Designing a minibinder against a loop site on a bacterial deaminase

This site on a bacterial deaminase poses a mixed chemical problem. It consists entirely of loops, where arginines, hydrophobic side chains and exposed glycine backbone sit close together, so a binder has to cover greasy surface without stranding the polar groups beside it.

Target sequence: MTLTQILTDRAPRPMGPYSQAVRLGDMIFVSGQLPLDERGNLIGSGDIRIQTKAVLENLGTILKEAGSSLEKVAKTTVFLANLDDFVAMNEVYAHMFSSPYPARSTVEVSRFPGHILIEIDCIALA

Starting 64-residue binder: DERDYKDLTDDDMKKVIELFEGMDSPDPNDFYDLMDAAEEISKELGKPWLQVGLFLVHKYLLNQ

Predicted structure:
Amino acid sequence: MTLTQILTDRAPRPMGPYSQAVRLGDMIFVSGQLPLDERGNLIGSGDIRIQTKAVLENLGTILKEAGSSLEKVAKTTVFLANLDDFVAMNEVYAHMFSSPYPARSTVEVSRFPGHILIEIDCIALA
Amino acid sequence: DERDYKDLTDDDMKKVIELFEGMDSPDPNDFYDLMDAAEEISKELGKPWLQVGLFLVHKYLLNQ
Repeated sequence: MTLTQILTDRAPRPMGPYSQAVRLGDMIFVSGQLPLDERGNLIGSGDIRIQTKAVLENLGTILKEAGSSLEKVAKTTVFLANLDDFVAMNEVYAHMFSSPYPARSTVEVSRFPGHILIEIDCIALA
Repeated sequence: DERDYKDLTDDDMKKVIELFEGMDSPDPNDFYDLMDAAEEISKELGKPWLQVGLFLVHKYLLNQ
């Protein structure tokens, strides 16, 4: 069983020694997405709702390259700059998924660079 | 060798250096200070935040 790299120019390119996503068997592991467009412009500076949507759209774009979709996501991990944004994040998140919802962890991190408020990674079925 | 800052011209890179070195506060050896400075510089130049930030990191932190 071997890892296959997944890479699309329609989402932010990796900034370092990691893959945008990898496939292992029937599972896809997607690196944490930031609220950036494919050129690296910050989307929705200071706005958790706009940033949550942008992050989930980046996950969707990468999954599409892999032949998958947000509908096949089994697990997400949500990293917030501030847990006070949980309710606002959750409102957007709920509209981007449908039942059965992915398993999820939500945690607060010490710091993101710039005005980034959120990062999300995921594991999906191929 | 594909650069991570493909939308920055040589003139843009000069302006980034000028703007960064004109700032009083950022520590050029601190990743977060470089990325925070990049946010201000990217707004000034109308260039992508991540590309400006990566250029600063390569210039000052990675000695490139």

The binder meets the site mainly through helices 2 and 3 and the loop between them. Residues belong to the binder unless labelled as the target's. Every structure and outcome here is predicted, and nothing comes from a binding measurement.

1. The first mutant combines R3Y, Y32L, E39A and P48S. In helix 2, Y32 lies against target R111, F112 and P113, and E39 hydrogen-bonds to target H115. In the loops, P48 covers target R39, G40 and N41, while R3 has no stable partner. Relative to the start, the set seems to disfavor complex formation. No reliable pose emerges, though shrinking three contacting side chains plausibly costs buried surface.

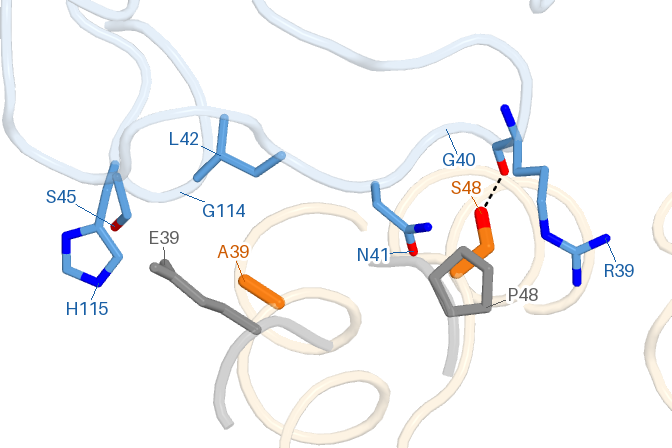
P48S and E39A are shown near target R39, G40 and H115, with old side chains gray, new ones orange and target residues blue. Only one of the repeated predictions is pictured each time, with dashes for its possible hydrogen bonds; the text follows the consensus of the predictions, so the two can differ.

2. E2R, R3L, D7N and K47R all fall in loops. D7 forms a salt bridge with target R39, while E2 and K47 graze target R13 and N41, respectively. This binder likely ranks below the running best. Its placement is uncertain, but removing negative charge near target arginines, with no evident compensation, may be the cost.

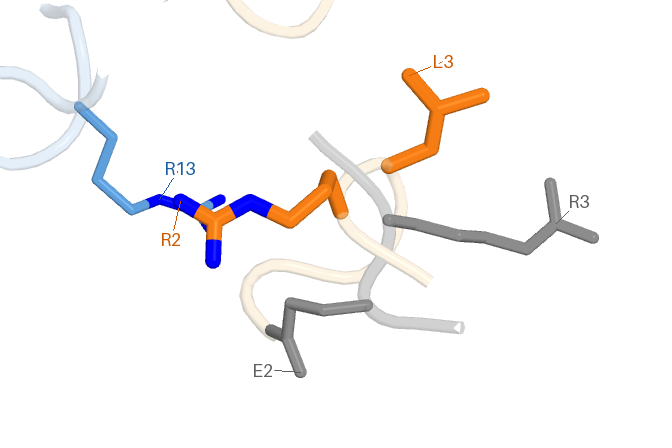
E2R and R3L appear near target R13, overlaid on the earlier pose.

3. Y32W and E39P replace the helix 2 residues facing target R111 to P113 and target H115. The pair is predicted to weaken the association greatly, and gives no dependable pose. Proline lacks both glutamate's carboxylate and the amide hydrogen a helix uses, although tryptophan's bulk could also contribute.

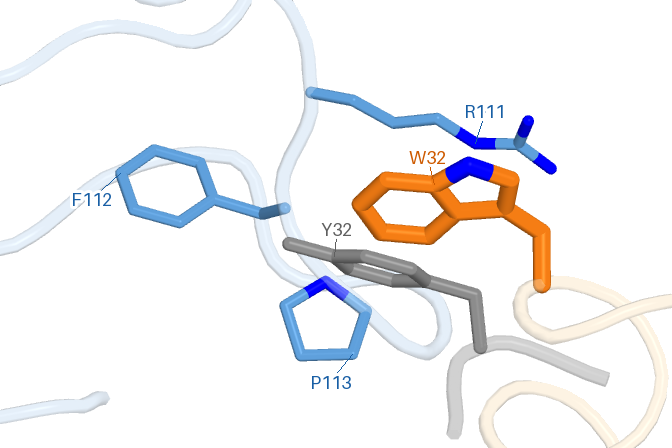
Y32W is shown with target R111, F112 and P113.

4. E2Y, E39K, L50E and L54W come together. Helix 3 residues L50 and L54 rest on target M15, and L50 also shares a backbone hydrogen bond with target G40. E2 lies near target R13, and E39 holds target H115. The modelled grip loosens sharply. The geometry is unresolved, but I suspect the charge reversal at 39 and the carboxylate placed in a hydrophobic contact.

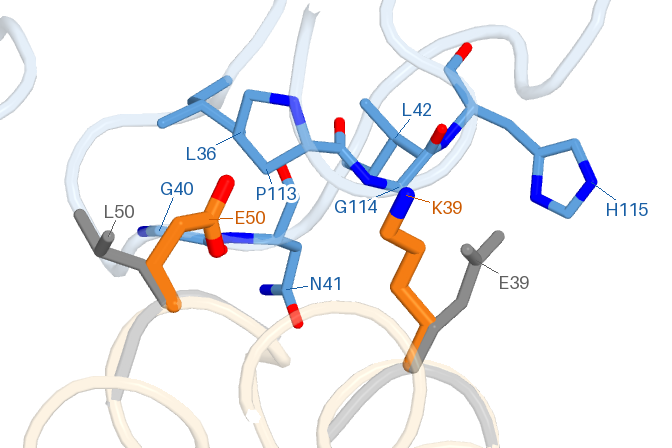
E39K and L50E are overlaid on the earlier pose beside target L36, G40 and H115.

5. D36E and E39Q are conservative mutations in helix 2, where D36 hydrogen-bonds to the backbone of target G114 and E39 to target H115. Relative to the running best, they seem to disfavor complex formation. With no trustworthy pose, I can only suggest that the extra reach at 36 or the lost charge at 39 suits this target loop poorly.

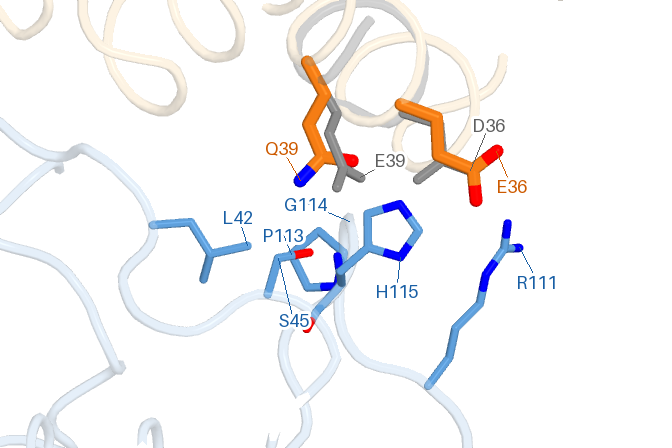
E39Q and D36E appear with target R111, G114 and H115.

6. E2R, D36P and L54K alter residues that meet target R13 (faintly), G114 and M15, respectively. The binder likely ranks below the running best and cannot be placed with confidence. Proline may distort helix 2, and lysine is probably a poor neighbor for methionine.

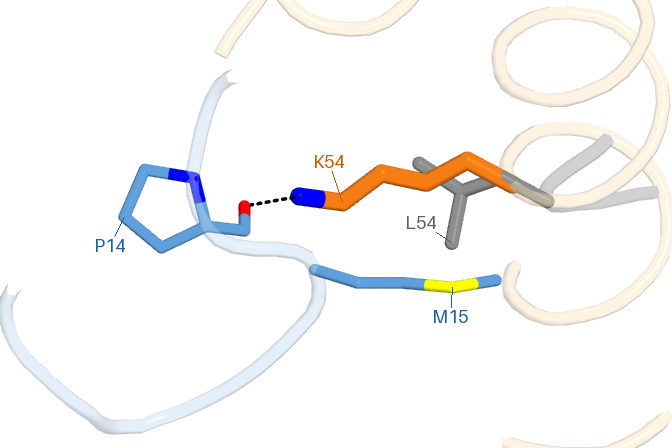
L54K is shown beside target P14 and M15.

7. Y32F and W49F trim two aromatics. Y32 contacts target R111, F112 and P113, while W49 in helix 3 contacts target L36, P113 and I116. The pair is predicted to strengthen the association, and this mutant becomes the running best. F32 keeps the same partners without the hydroxyl. F49 sits against target L36 and L42 and makes a backbone hydrogen bond with target G40, and L50 now reaches target L36. The smaller ring may let helix 3 settle closer, though neither mutation is tested alone.

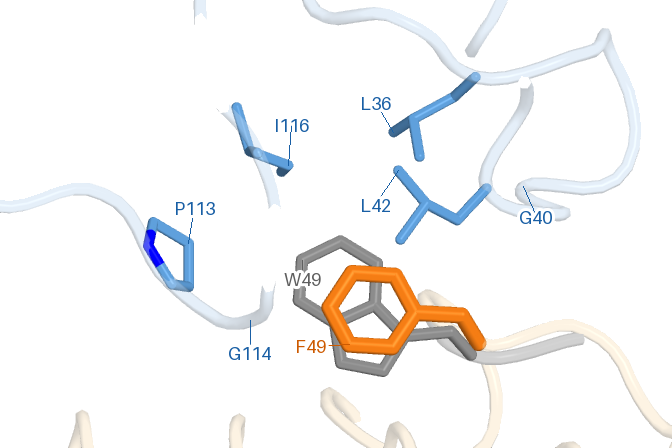
W49F appears among target L36, G40, L42, P113 and I116.

8. D7W, D36L and Q51D rearrange the acidic groups. In the running best, D7 pairs with target R39, D36 with target R111 and the G114 backbone, and Q51 hydrogen-bonds to the backbone of target R39. The computed grip tightens, and all three carry forward. W7 now leans on target R39, binder L36 covers target G114, and D51 forms a salt bridge with target R13. D4 gains a backbone hydrogen bond to target R13, and F31 replaces F32 against target P113, while a few other contacts lapse. Engaging target R13 and adding nonpolar surface may outweigh the lost salt bridges.

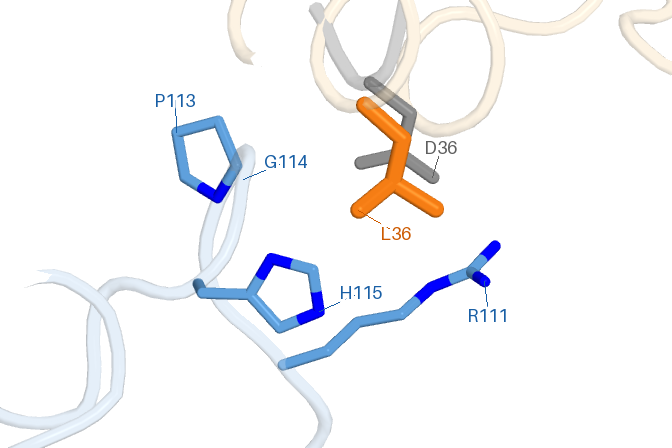
D36L is shown with target R111, P113, G114 and H115.

9. F31L, E39H and P48Y come next. F31 touches target P113, P48 touches target R39 and G40, and E39 now lies against target L42 while hydrogen-bonding to target S45 and H115, including the latter's backbone. The mutations seem to disfavor complex formation strongly. No clear pose results; histidine may fail to reproduce that network, and tyrosine may reshape the loop before helix 3.

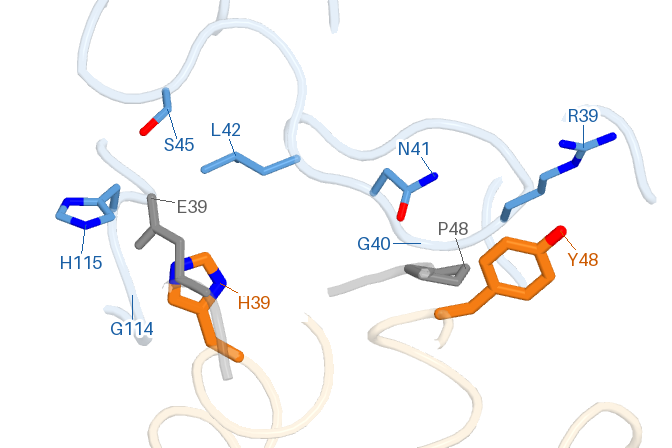
E39H and P48Y appear near target R39, G40, S45 and H115.

10. W7Q, F32E, M35V and F49L all change packing residues. W7 meets target R39, F32 target R111 and F112, and M35 target P113, while F49 nestles among target L36, L42, P113 and G114. The binder likely ranks far below the running best. Its new contacts are uncertain, but losing so much aromatic surface is a reasonable explanation.

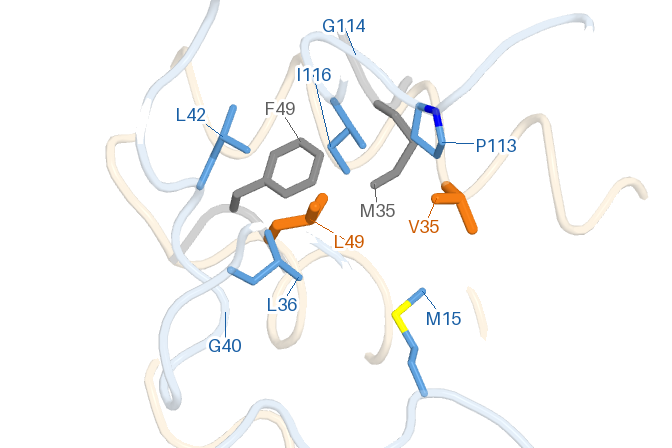
F49L and M35V are shown with target L36, L42 and P113.

11. E39R, P48V, D51Y and L54Y replace, in order, the partners of target S45 and H115, target R39 and G40, target R13 and, marginally, target M15. The predicted association is much weaker, with no convincing pose. Removing two well-paired carboxylates probably contributes.

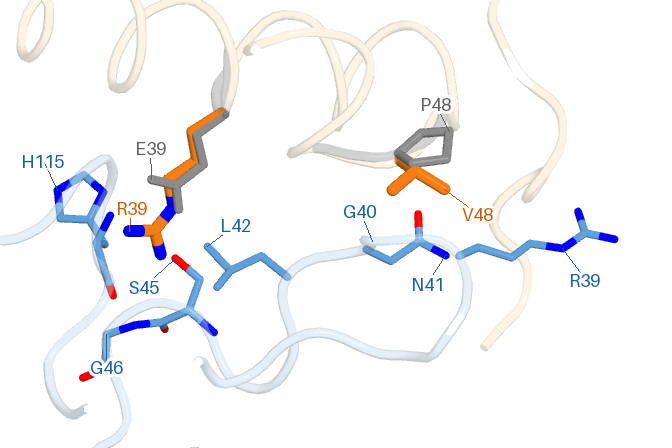
E39R and P48V are overlaid on the earlier pose near target G40, S45 and H115.

12. D1S, K6P, G22S and L54M involve little existing contact. Loop residues D1 and K6 and helix 1 residue G22 have no lasting partner, and L54 only brushes target M15. The modelled grip tightens, so all four join the running best. P6 now rests against target R13, M54 against target M15, and P48 regains target N41. Neither serine engages the target, which suggests that the gain comes from proline steadying the loop or from methionine's flexible reach.

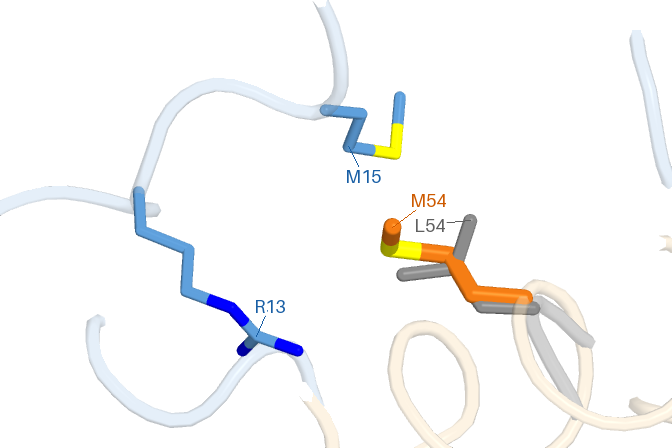
L54M is shown beside target R13 and M15.

13. D4I, L36P and F49Y alter the residue whose backbone binds target R13, the cover over target G114, and the ring in the target's hydrophobic patch. Together they seem to disfavor complex formation heavily. I4 keeps the backbone bond, but P36 scarcely reaches target G114, and Y49 loses target P113 and G114, although F32 picks up the former. A strained helix 2 or a poorly accommodated hydroxyl could be responsible.

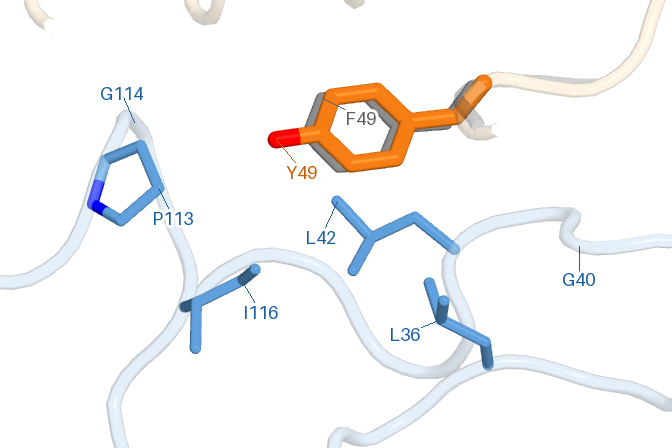
F49Y appears among target L36, L42, P113 and I116.

14. P6E, K47Q and D51Y change two partners of target R13, along with K47, which skims target N41. The binder likely ranks far below the running best. Y51 lies on target M15 with the salt bridge gone, and E6 hardly meets target R13. D4 also lets go of that arginine, and W7 of target R39. The contacts around target R13 may therefore hold the whole N-terminal loop in place.

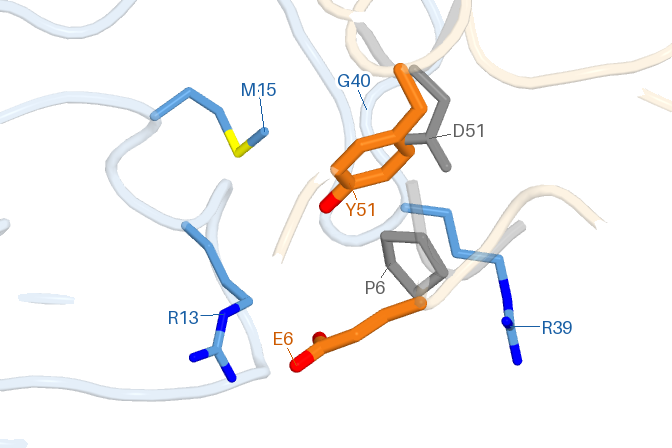
D51Y and P6E are shown with target R13, M15 and R39.

15. The mutations here are Y5V, P6A, K47R and L50P. Y5 grazes target R13, P6 presses on it, and K47 skims target N41. L50 contacts target R13, M15 and G40, with a backbone hydrogen bond to the last. The association is predicted to weaken greatly. There is no reliable pose, but proline cannot donate a backbone hydrogen bond, making L50P a natural suspect.

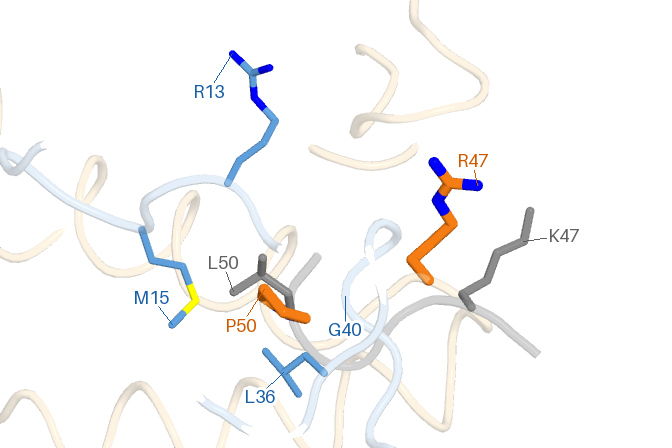
L50P and K47R appear with target R13, M15, L36 and G40.

16. P6I and K47R replace the proline on target R13 and the lysine near target N41. The computed grip loosens. R47 remains as peripheral as the lysine, whereas I6 finds no stable partner. L50 also loses target R13, and P48 loses target N41. This fits the idea that proline's ring organizes the loop, though K47R is not ruled out.

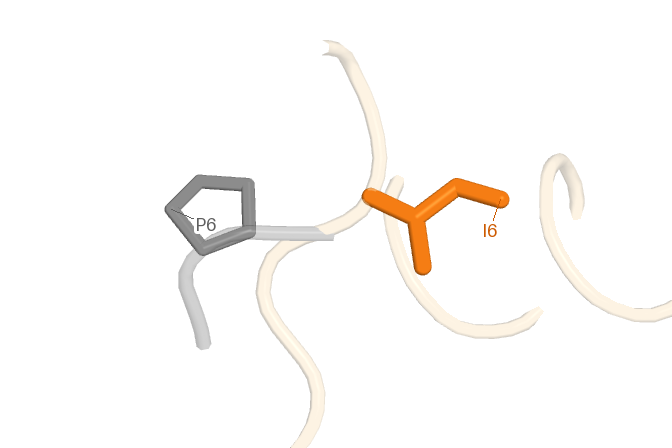
P6I is shown with the old binder laid onto the new pose and no target residue near enough to draw.

17. F31R, L36V and L50G change the side chains covering target P113, target G114, and target R13, M15 and G40, respectively. They seem to disfavor complex formation markedly, and the binding mode is unclear. Glycine strips away leucine's surface and may destabilize helix 3, while arginine brings positive charge to an already basic site.

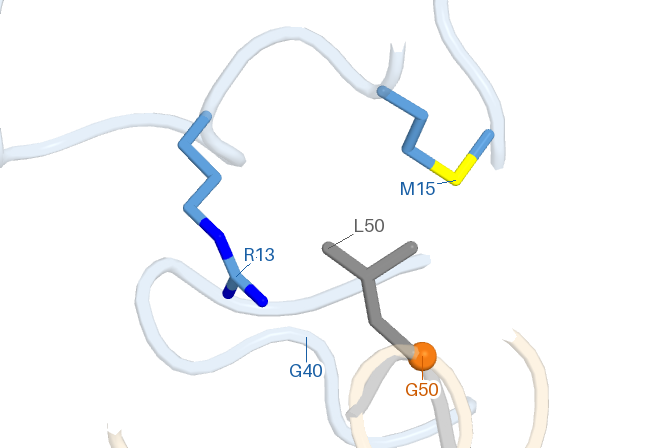
L50G is overlaid on the earlier pose near target R13, M15 and G40.

18. F32P, E39F, F49Y and L50F span both contacting helices. F32 faces target R111 and F112, E39 binds target S45 and H115, and F49 and L50 both pair with the backbone of target G40. The binder likely ranks far below the running best. Without a credible pose, the helical proline, the lost carboxylate and the added bulk all remain possible causes.

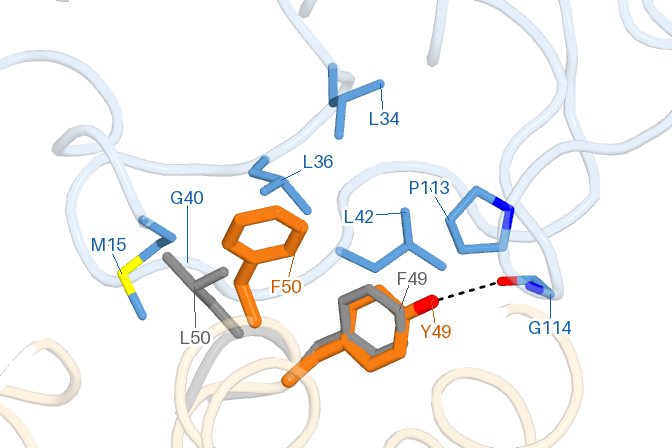
F49Y and L50F appear among target M15, L36, G40 and L42.

19. D4E lengthens the residue whose backbone binds target R13, and E39L replaces the hydrogen-bonding partner of target S45 and H115. The predicted association becomes much weaker. E4 retains the backbone bond. L39 still touches target L42 and H115 but makes none of glutamate's hydrogen bonds, and F49 slips off target L42 and G114. Packing alone at 39 is apparently insufficient.

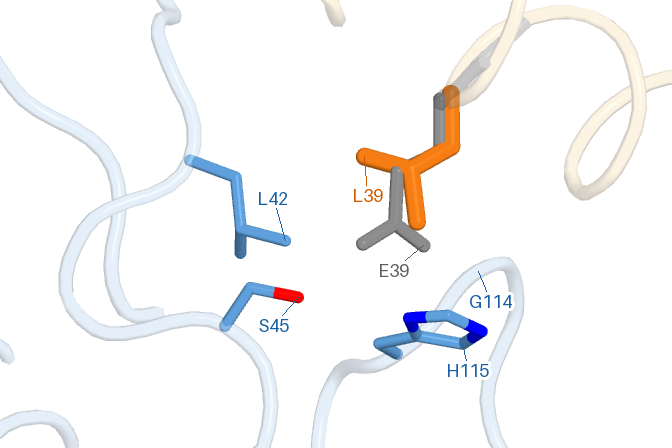
E39L is shown with target L42, S45, G114 and H115.

The best design overall is mutant 12, which is predicted to bind far better than the start and has a confidently modelled interface. It carries D1S, K6P, D7W, G22S, Y32F, D36L, W49F, Q51D and L54M.

Final sequence: SERDYPWLTDDDMKKVIELFESMDSPDPNDFFDLMLAAEEISKELGKPFLDVGMFLVHKYLLNQ

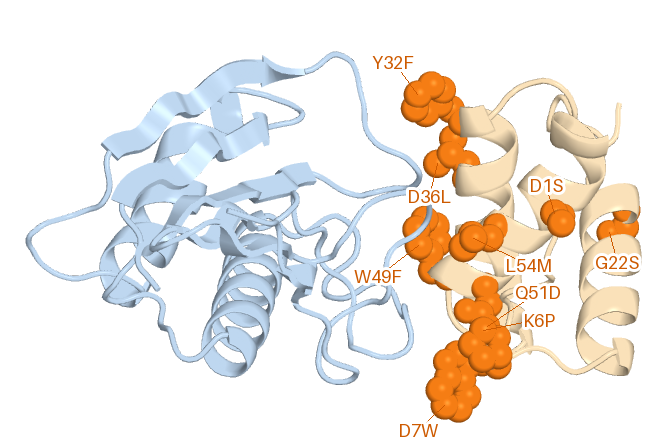
The final complex shows the target in pale blue and the binder in pale orange, with side chains changed from the start as orange spheres.

Because the mutations always come in groups, what this target wants at each position is an inference. The predictions favor a hydrophobic center, with phenylalanine at 49 among target L36, L42, P113 and I116, leucine at 50 and methionine at 54 on target M15, and the backbones of 49 and 50 bonded to target G40. Along helix 2, they favor nonpolar F31, F32, M35 and L36 over target R111 to G114.

They also favor two carboxylates flanking that center: glutamate at 39 for target S45 and H115, and aspartate at 51 for target R13. Every mutant that replaces E39 is predicted to bind less well. In the binder's loops, rings suit the target's arginines, with P6 against target R13, and W7 and P48 against target R39. The predictions argue against losing either carboxylate, putting proline into the contacting helices, adding a hydroxyl at 49, or charging the hydrophobic contacts at 31, 32, 50 and 54.